# Minibinder design against a MazF protein from Cyclonatronum

The target is the transcriptional modulator of MazE/toxin, MazF, from Cyclonatronum.

Target sequence: MFKGDIVLIPLSYPNRSDDKMKLVPALILSEDDGAVTVSFISTNTEEQEPCDLILHPKKGNGLKVRSVVRLNKIITIEKSFMLGRLGTLSTREMRELNLRLLELFDLAL

Starting minibinder: MKLFFQDADLADEGDGLIIATDENGNLWVFQYDPEDDELWQLRLEPGEFELKEEPVEDEETRERVKRQRERLRARQ

Co-folded model of the target and the binder:
Amino acid sequence: MFKGDIVLIPLSYPNRSDDKMKLVPALILSEDDGAVTVSFISTNTEEQEPCDLILHPKKGNGLKVRSVVRLNKIITIEKSFMLGRLGTLSTREMRELNLRLLELFDLAL
Amino acid sequence: MKLFFQDADLADEGDGLIIATDENGNLWVFQYDPEDDELWQLRLEPGEFELKEEPVEDEETRERVKRQRERLRARQ
Repeated sequence: MFKGDIVLIPLSYPNRSDDKMKLVPALILSEDDGAVTVSFISTNTEEQEPCDLILHPKKGNGLKVRSVVRLNKIITIEKSFMLGRLGTLSTREMRELNLRLLELFDLAL
Repeated sequence: MKLFFQDADLADEGDGLIIATDENGNLWVFQYDPEDDELWQLRLEPGEFELKEEPVEDEETRERVKRQRERLRARQ
């Protein structure tokens, strides 16, 4: 699994009455030997933030509806928790991701 | 087959993914394409990491999944 992969990850919701795992899509931002750092993906485009990356449905990325990557919502989890890959970003989408990350972290190249 | 659908407390993740378990504890992940009215189920083959899409043609399953999707959307 690599940066730009869109994966399903498990999350638990502490306010639910059952103990069932919730699966959410996430975009891999970086990887290390045993861990990945990801941002959550949401289909709620009504609450967009300046850091959001907009993704349109494409066969390659595995999305079926217009989605947003919440780039300011970042977690690191173990690779063994990944359920599977939905798809991966195209070269163009990867470039846009990188530009948004430069802006988010106030970096200059 | 009985499907026990996952409710989405974060209302936004359910519109693109519909998640359920069956009575044996197997996980079912569905994606709906509203533009083409196509329903897909996602499967993970043993030893693989890429989720595979398979069309859902069973009318009863399609109706139950689409009803759950509408229920989740109505909460938004």

All structures and binding effects described here are computational predictions, not measurements.

## Contacts with the target's loops and strands

Round 1 tests Asp9→Gln in a binder loop, and predicted affinity is much lower. Asp9 lies against the target's Arg16, while the glutamine variant cannot be placed reliably on the target. A negative charge beside that arginine may matter, and glutamine has none. The starting sequence remains the working design.

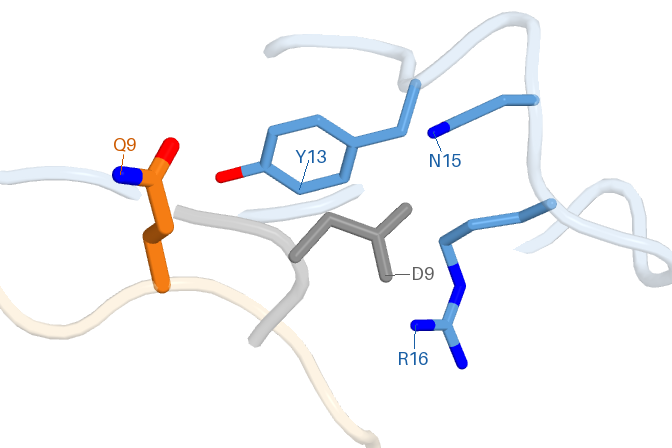
Asp9→Gln laid onto the earlier pose near the target's Tyr13, Asn15 and Arg16, with the old side chain gray, the new one orange and target residues blue. Throughout, dashed lines are the polar contacts of just the one model drawn; the text counts only contacts that most of the models share.

In round 2, Leu17→Ser is strongly disfavored by the calculation. The binder's loop residue Leu17 rests on the target's Leu8 and Pro25, both nonpolar. The variant has no dependable bound model, but a small, polar serine would presumably leave this patch poorly covered. Leucine stays.

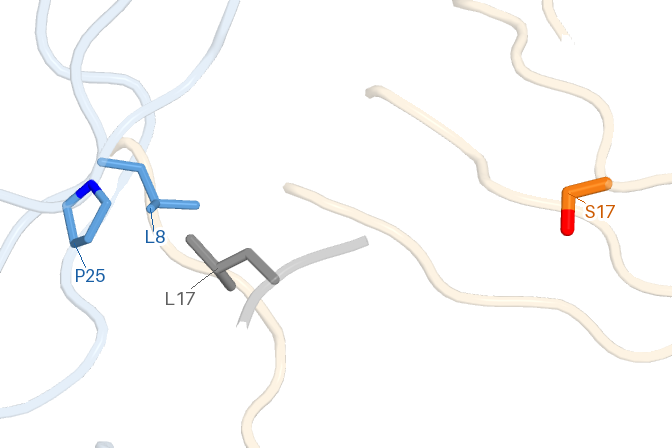
Leu17→Ser laid onto the earlier pose, with the target's Leu8 and Pro25.

Phe49→His, in round 3, is predicted to be damaging and is dropped. From another binder loop, Phe49 touches the target's Met1, Val7, Met82, Gly84 and Arg85, and its backbone hydrogen bonds to that of Arg85. Histidine offers a smaller, more polar ring, but its pose is too uncertain to show which interactions suffer.

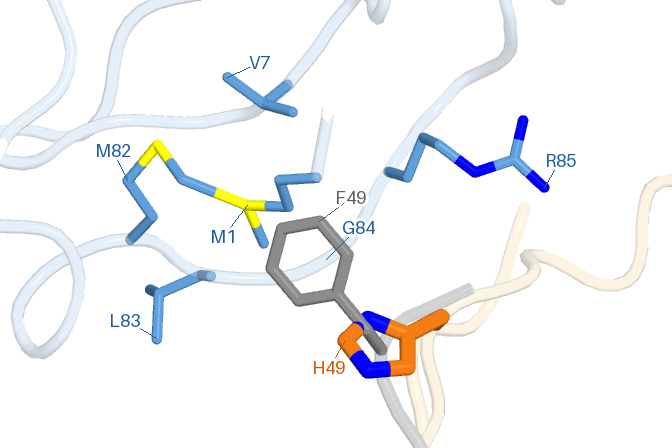
Phe49→His with the target's Met1, Val7, Met82, Leu83, Gly84 and Arg85.

Round 4 tries Asp33→Met in the binder's second strand, and it underperforms badly in silico. Asp33 only grazes the target's Lys64, and no trustworthy pose emerges with methionine. So faint a contact does not explain the result, though the charge near the lysine or the binder's own fold could be involved. The edit is discarded.

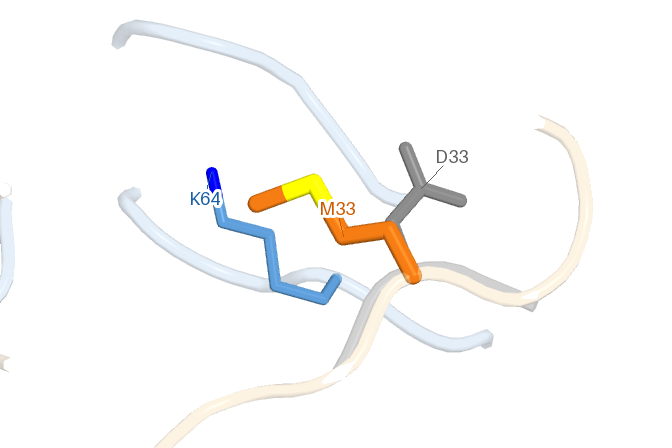
Asp33→Met laid onto the earlier pose beside the target's Lys64.

## The Arg85 strand and the Leu8 patch

With Glu50→Asp in round 5, predicted affinity is higher. The binder's loop glutamate has only marginal contact with the target's Arg85, whereas aspartate forms a salt bridge with it. The charge is the same, so the shorter side chain probably positions the carboxylate better. The binder's Gln6 also gains a hydrogen bond to the backbone of the target's Leu23. Asp50 enters the working design.

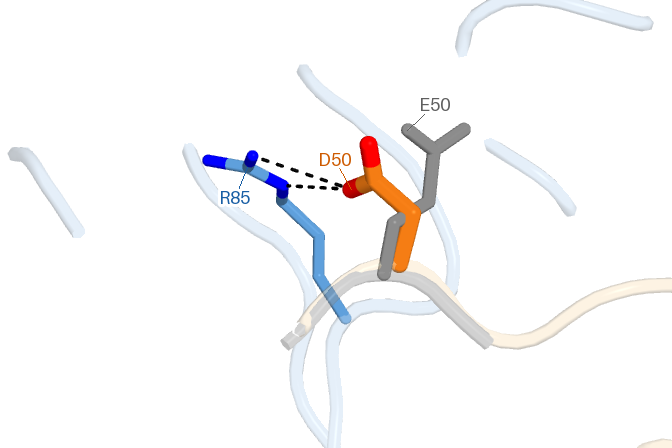
Glu50→Asp beside the target's Arg85.

Round 6 makes Phe49→Glu, which is favored by the calculation and carried forward. Glutamate gives up the ring's contacts with the target's Met1, Val7, Met82 and Gly84, keeps the backbone hydrogen bond to Arg85, and adds a salt bridge to that arginine. An aromatic ring is evidently not required here, at least with Asp50 next door. A well-placed charge may offer something that histidine does not.

Contacts shift farther away too. The binder's Asp12 gains a salt bridge to the target's Lys22, and the binder's Glu13 replaces it in bonding to the target's Ser42. The binder's Gln6 and Asp7 lose hydrogen bonds to the target's Leu23 and Lys22, respectively. The predicted gain may therefore not be purely local.

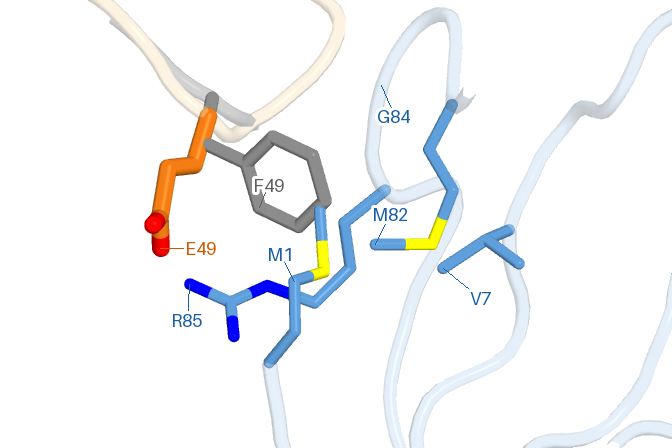
Phe49→Glu with the target's Met1, Val7, Met82, Gly84 and Arg85.

Leu17→Ile is predicted to be tolerated in round 7, with essentially no change. In the current model, leucine contacts the target's Pro25, while isoleucine reaches both Pro25 and Leu8. The binder's Glu13 meanwhile loses a backbone hydrogen bond to the target's Thr43. Set beside serine, this suggests that nonpolar bulk matters more than exact branching. The working design keeps leucine.

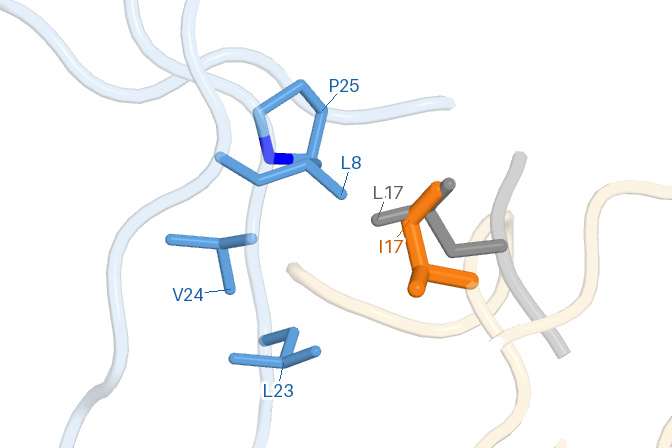
Leu17→Ile with the target's Leu8, Leu23, Val24 and Pro25.

In round 8, Leu51→Trp outperforms the working design in silico and is adopted. The binder's loop leucine lies against the target's Leu8, Gly84, Arg85 and Leu86, with a backbone hydrogen bond to Arg85. Tryptophan retains all of this, extends to Leu83 and hydrogen bonds to the backbone of Gly84. Its broad ring and NH donor seem well suited to a nonpolar surface with accessible backbone, even though the binder's Pro34 loses touch with the target's Val65.

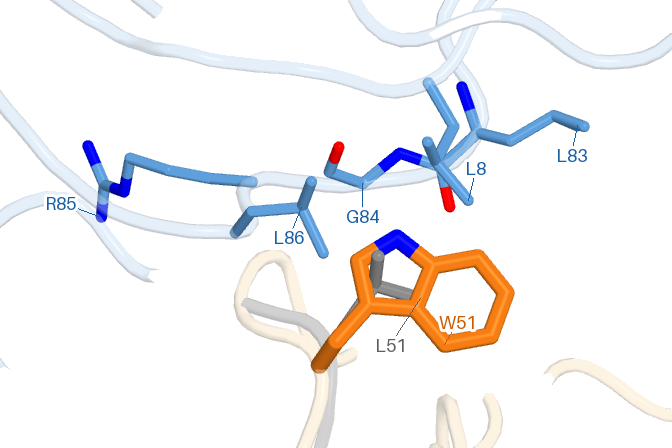
Leu51→Trp with the target's Leu8, Leu83, Gly84, Arg85 and Leu86.

Predicted affinity is lower for Asp50→Ser, the edit in round 9. Serine still hydrogen bonds to the target's Arg85 but cannot form the salt bridge. Among other shifts, the binder's Asp12 switches its salt bridge from the target's Lys22 to Arg70, and the binder's Trp40 leaves the target's Lys64. Taken with the glutamate comparison, this suggests that position 50 needs both a negative charge and a short reach. Asp50 stays.

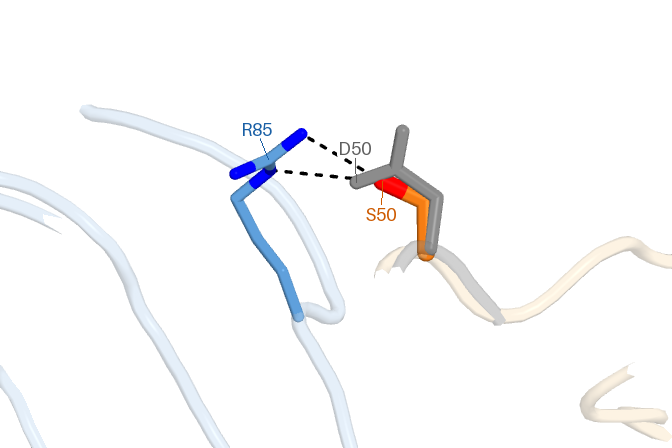
Asp50→Ser beside the target's Arg85.

## Around Lys22, Thr43 and Arg85

Round 10 introduces Gln6→Arg, which is predicted to be severely damaging. The binder's loop glutamine sits against the target's Lys22, whereas arginine only brushes the target's Asp18, Asp19 and Met21. The binder's Leu10, Asp12 and Glu13 also lose contacts with the target's Tyr13, Lys22 and Val24, respectively. A long positive side chain near the lysine may unsettle the whole loop, and a new contact from the binder's Val29 to the target's Leu23 does not appear to compensate. Gln6 is retained.

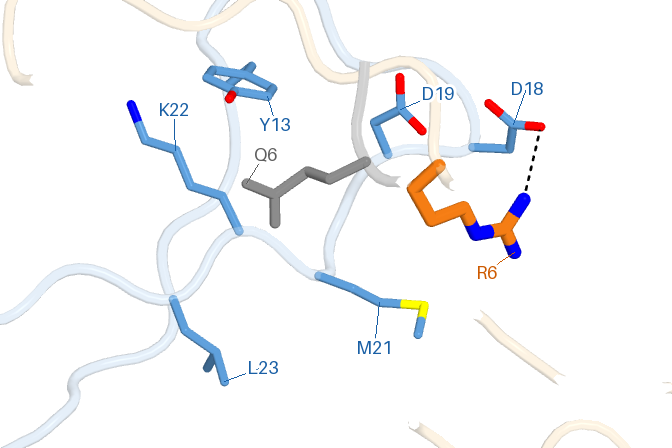
Gln6→Arg with the target's Tyr13, Asp18, Asp19, Met21, Lys22 and Leu23.

For Asp12→Pro in round 11, predicted affinity is about the same. The salt bridge from this binder loop to the target's Lys22 disappears, and proline makes only glancing contact with the target's Lys22, Ser42 and Asn44. Either the bridge contributes little or a stiffer loop makes up for it. Aspartate remains in the working design.

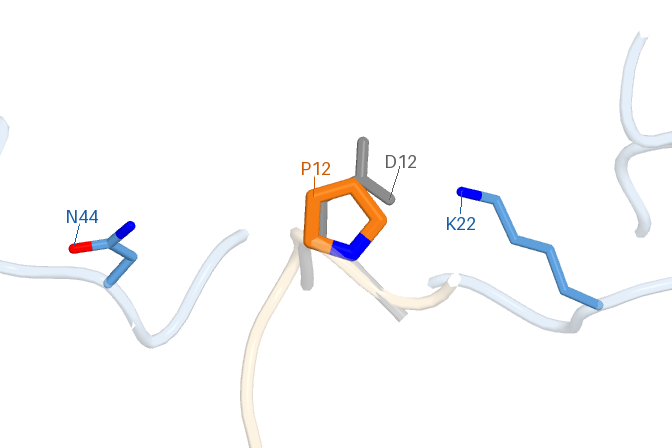
Asp12→Pro near the target's Lys22 and Asn44.

Glu49→Asp is disfavored by the calculation in round 12 and is not kept. Both residues make the backbone hydrogen bond to the target's Arg85, and the earlier Glu49 salt bridge no longer appears in the working model. Farther off, the binder's Leu17 loses the target's Leu8, while the binder's Gly16 gains a backbone hydrogen bond to the target's Thr43. The local contacts do not explain the result, but charge alone seems insufficient: the shortening that is favored at position 50 is disfavored at 49.

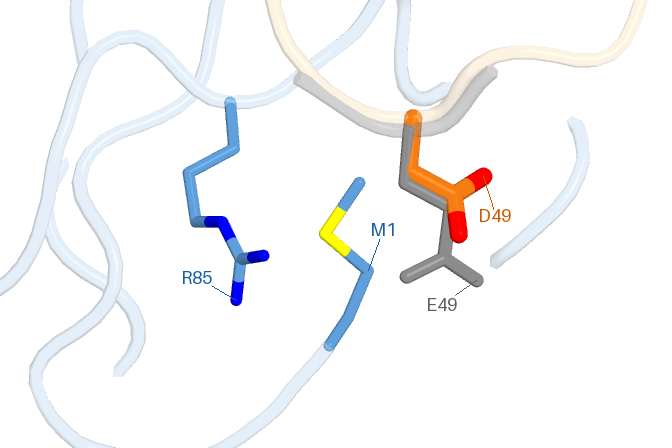
Glu49→Asp with the target's Met1 and Arg85.

Round 13 changes the binder's C-terminal residue with Gln76→Met, and this is predicted to be advantageous. Glutamine hydrogen bonds to the target's Thr43, while methionine lies along both Thr43 and Asn44. Although these loop residues are polar, they also expose carbon surface. Covering it may be worth more than a hydrogen bond from a chain end that water can easily replace. Met76 joins the working design.

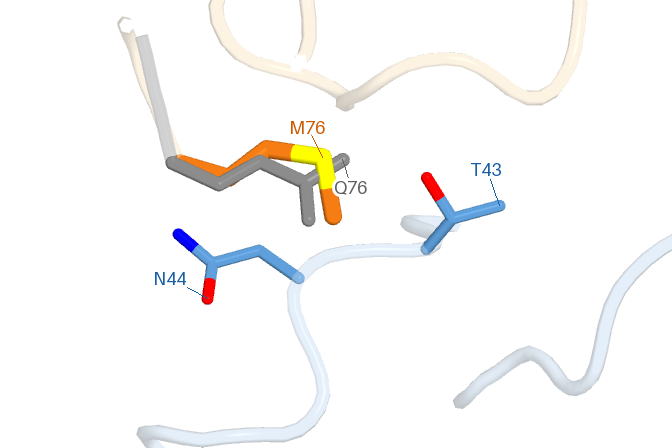
Gln76→Met with the target's Thr43 and Asn44.

## The binder loop from Leu10 to Leu17

In round 14, Leu17→Lys underperforms by a wide margin in silico. Leucine here covers the target's Leu8 and Pro25, and the lysine variant has no reliable placement. Lysine is long enough, but it would bring a charge onto a nonpolar patch. With the serine and isoleucine results, this points to a need for a hydrophobic side chain, and Leu17 stays.

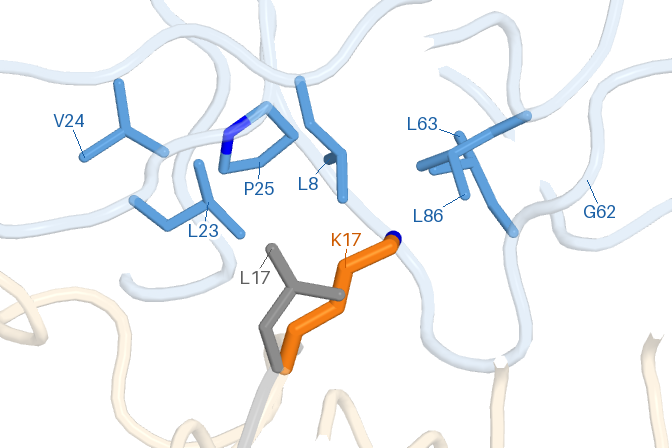
Leu17→Lys laid onto the earlier pose, with the target's Leu8, Leu23, Val24, Pro25, Gly62, Leu63 and Leu86.

Predicted affinity is far lower with Glu13→Lys in round 15. The binder's Glu13 forms a salt bridge with the target's Lys22, touches Val24, and uses its backbone to hydrogen bond to Ser42 and Thr43. Lysine keeps none of this and lies against the target's Asn44 instead. The binder's Leu10, Asp12 and Met76 also lose contacts, so reversing the charge near Lys22 probably displaces more than one side chain. The edit is rejected.

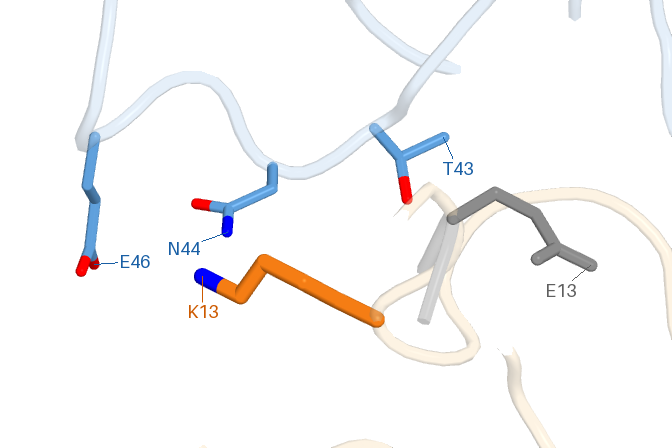
Glu13→Lys with the old binder laid onto the new pose, showing the target's Thr43, Asn44 and Glu46.

Leu10→Gln, in round 16, is disfavored by the calculation. The binder's leucine contacts the target's Tyr13 and Arg16, but glutamine keeps only Tyr13. The binder's Glu13 also loses its salt bridge to the target's Lys22, and the binder's Met76 comes away from the target's Thr43. A nonpolar side chain likely fits better against the tyrosine ring and the arginine's carbon chain. Leu10 is kept.

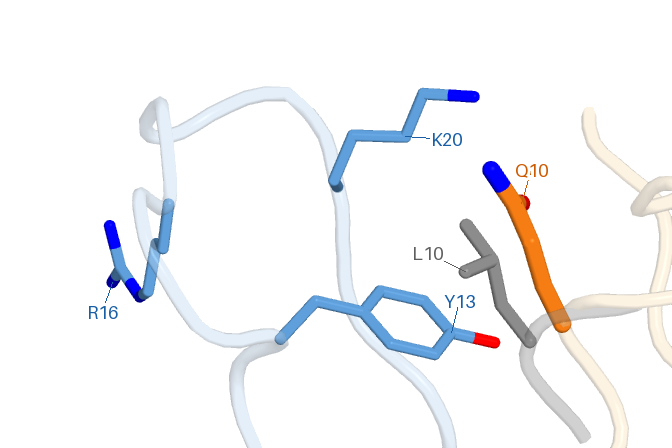
Leu10→Gln with the target's Tyr13, Arg16 and Lys20.

Round 17 tests Asp15→Gln, which is predicted to be highly damaging and is set aside. The binder's Asp15 hydrogen bonds to the target's Thr43 through both backbone and side chain, whereas glutamine scarcely reaches it. The binder's Asp12 and Glu13 lose their salt bridges to the target's Lys22, and the binder's Leu10 loses the target's Arg16. The short aspartate may anchor the loop and so hold its neighbors in position.

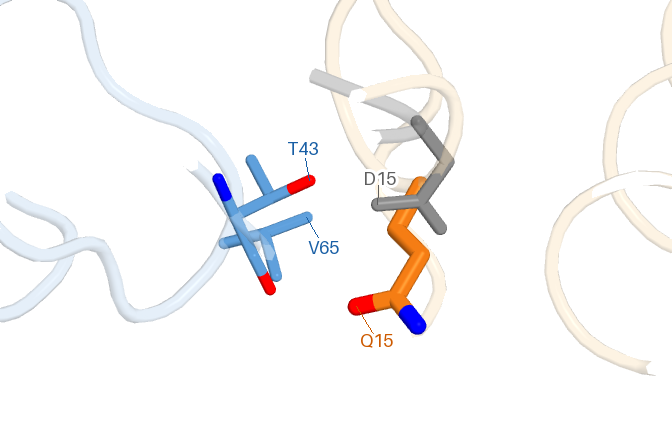
Asp15→Gln with the target's Thr43 and Val65.

## The resulting interface

The best design overall is the one from round 13, carrying Phe49→Glu/Glu50→Asp/Leu51→Trp/Gln76→Met. Its predicted affinity is much higher than that of the start, and its interface is modelled with confidence.

Final minibinder: MKLFFQDADLADEGDGLIIATDENGNLWVFQYDPEDDELWQLRLEPGEEDWKEEPVEDEETRERVKRQRERLRARM

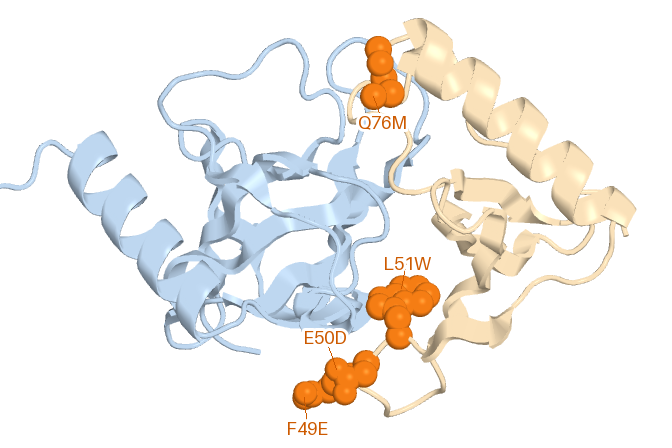
The final complex, with the target pale blue, the binder pale orange and the side chains that differ from the start as orange spheres.

Along the target's Leu83 to Leu86 strand, the predictions favor glutamate at binder position 49, aspartate at 50 and tryptophan at 51. Positions 49 and 51 pair with the backbone of the target's Arg85, Asp50 meets its charge, and Trp51 covers the adjoining nonpolar surface.

Across the target's Lys22 and Thr43, they favor the binder's acidic Glu13 and Asp15, with methionine at 76 lying over the target's Thr43 and Asn44. Binder position 17 needs leucine or isoleucine against the target's Leu8 and Pro25, and position 10 prefers leucine against the target's Tyr13 and Arg16. Position 12 accepts proline as well as aspartate.

The model also places the binder's Gln31, Trp40 and Glu53 around the target's Lys64, and the binder's Ile19, Pro34 and Leu44 on the target's Leu23, Val65 and Gly84, respectively. No edit tests these positions.

The predictions argue against positive charge at binder positions 6 and 13, polar or charged residues at 17, glutamine at 10, and histidine or aspartate at 49. They also disfavor the neutral replacements tried for the binder's Asp9, Asp15, Asp33 and Asp50, even where the modelled contact looks minor.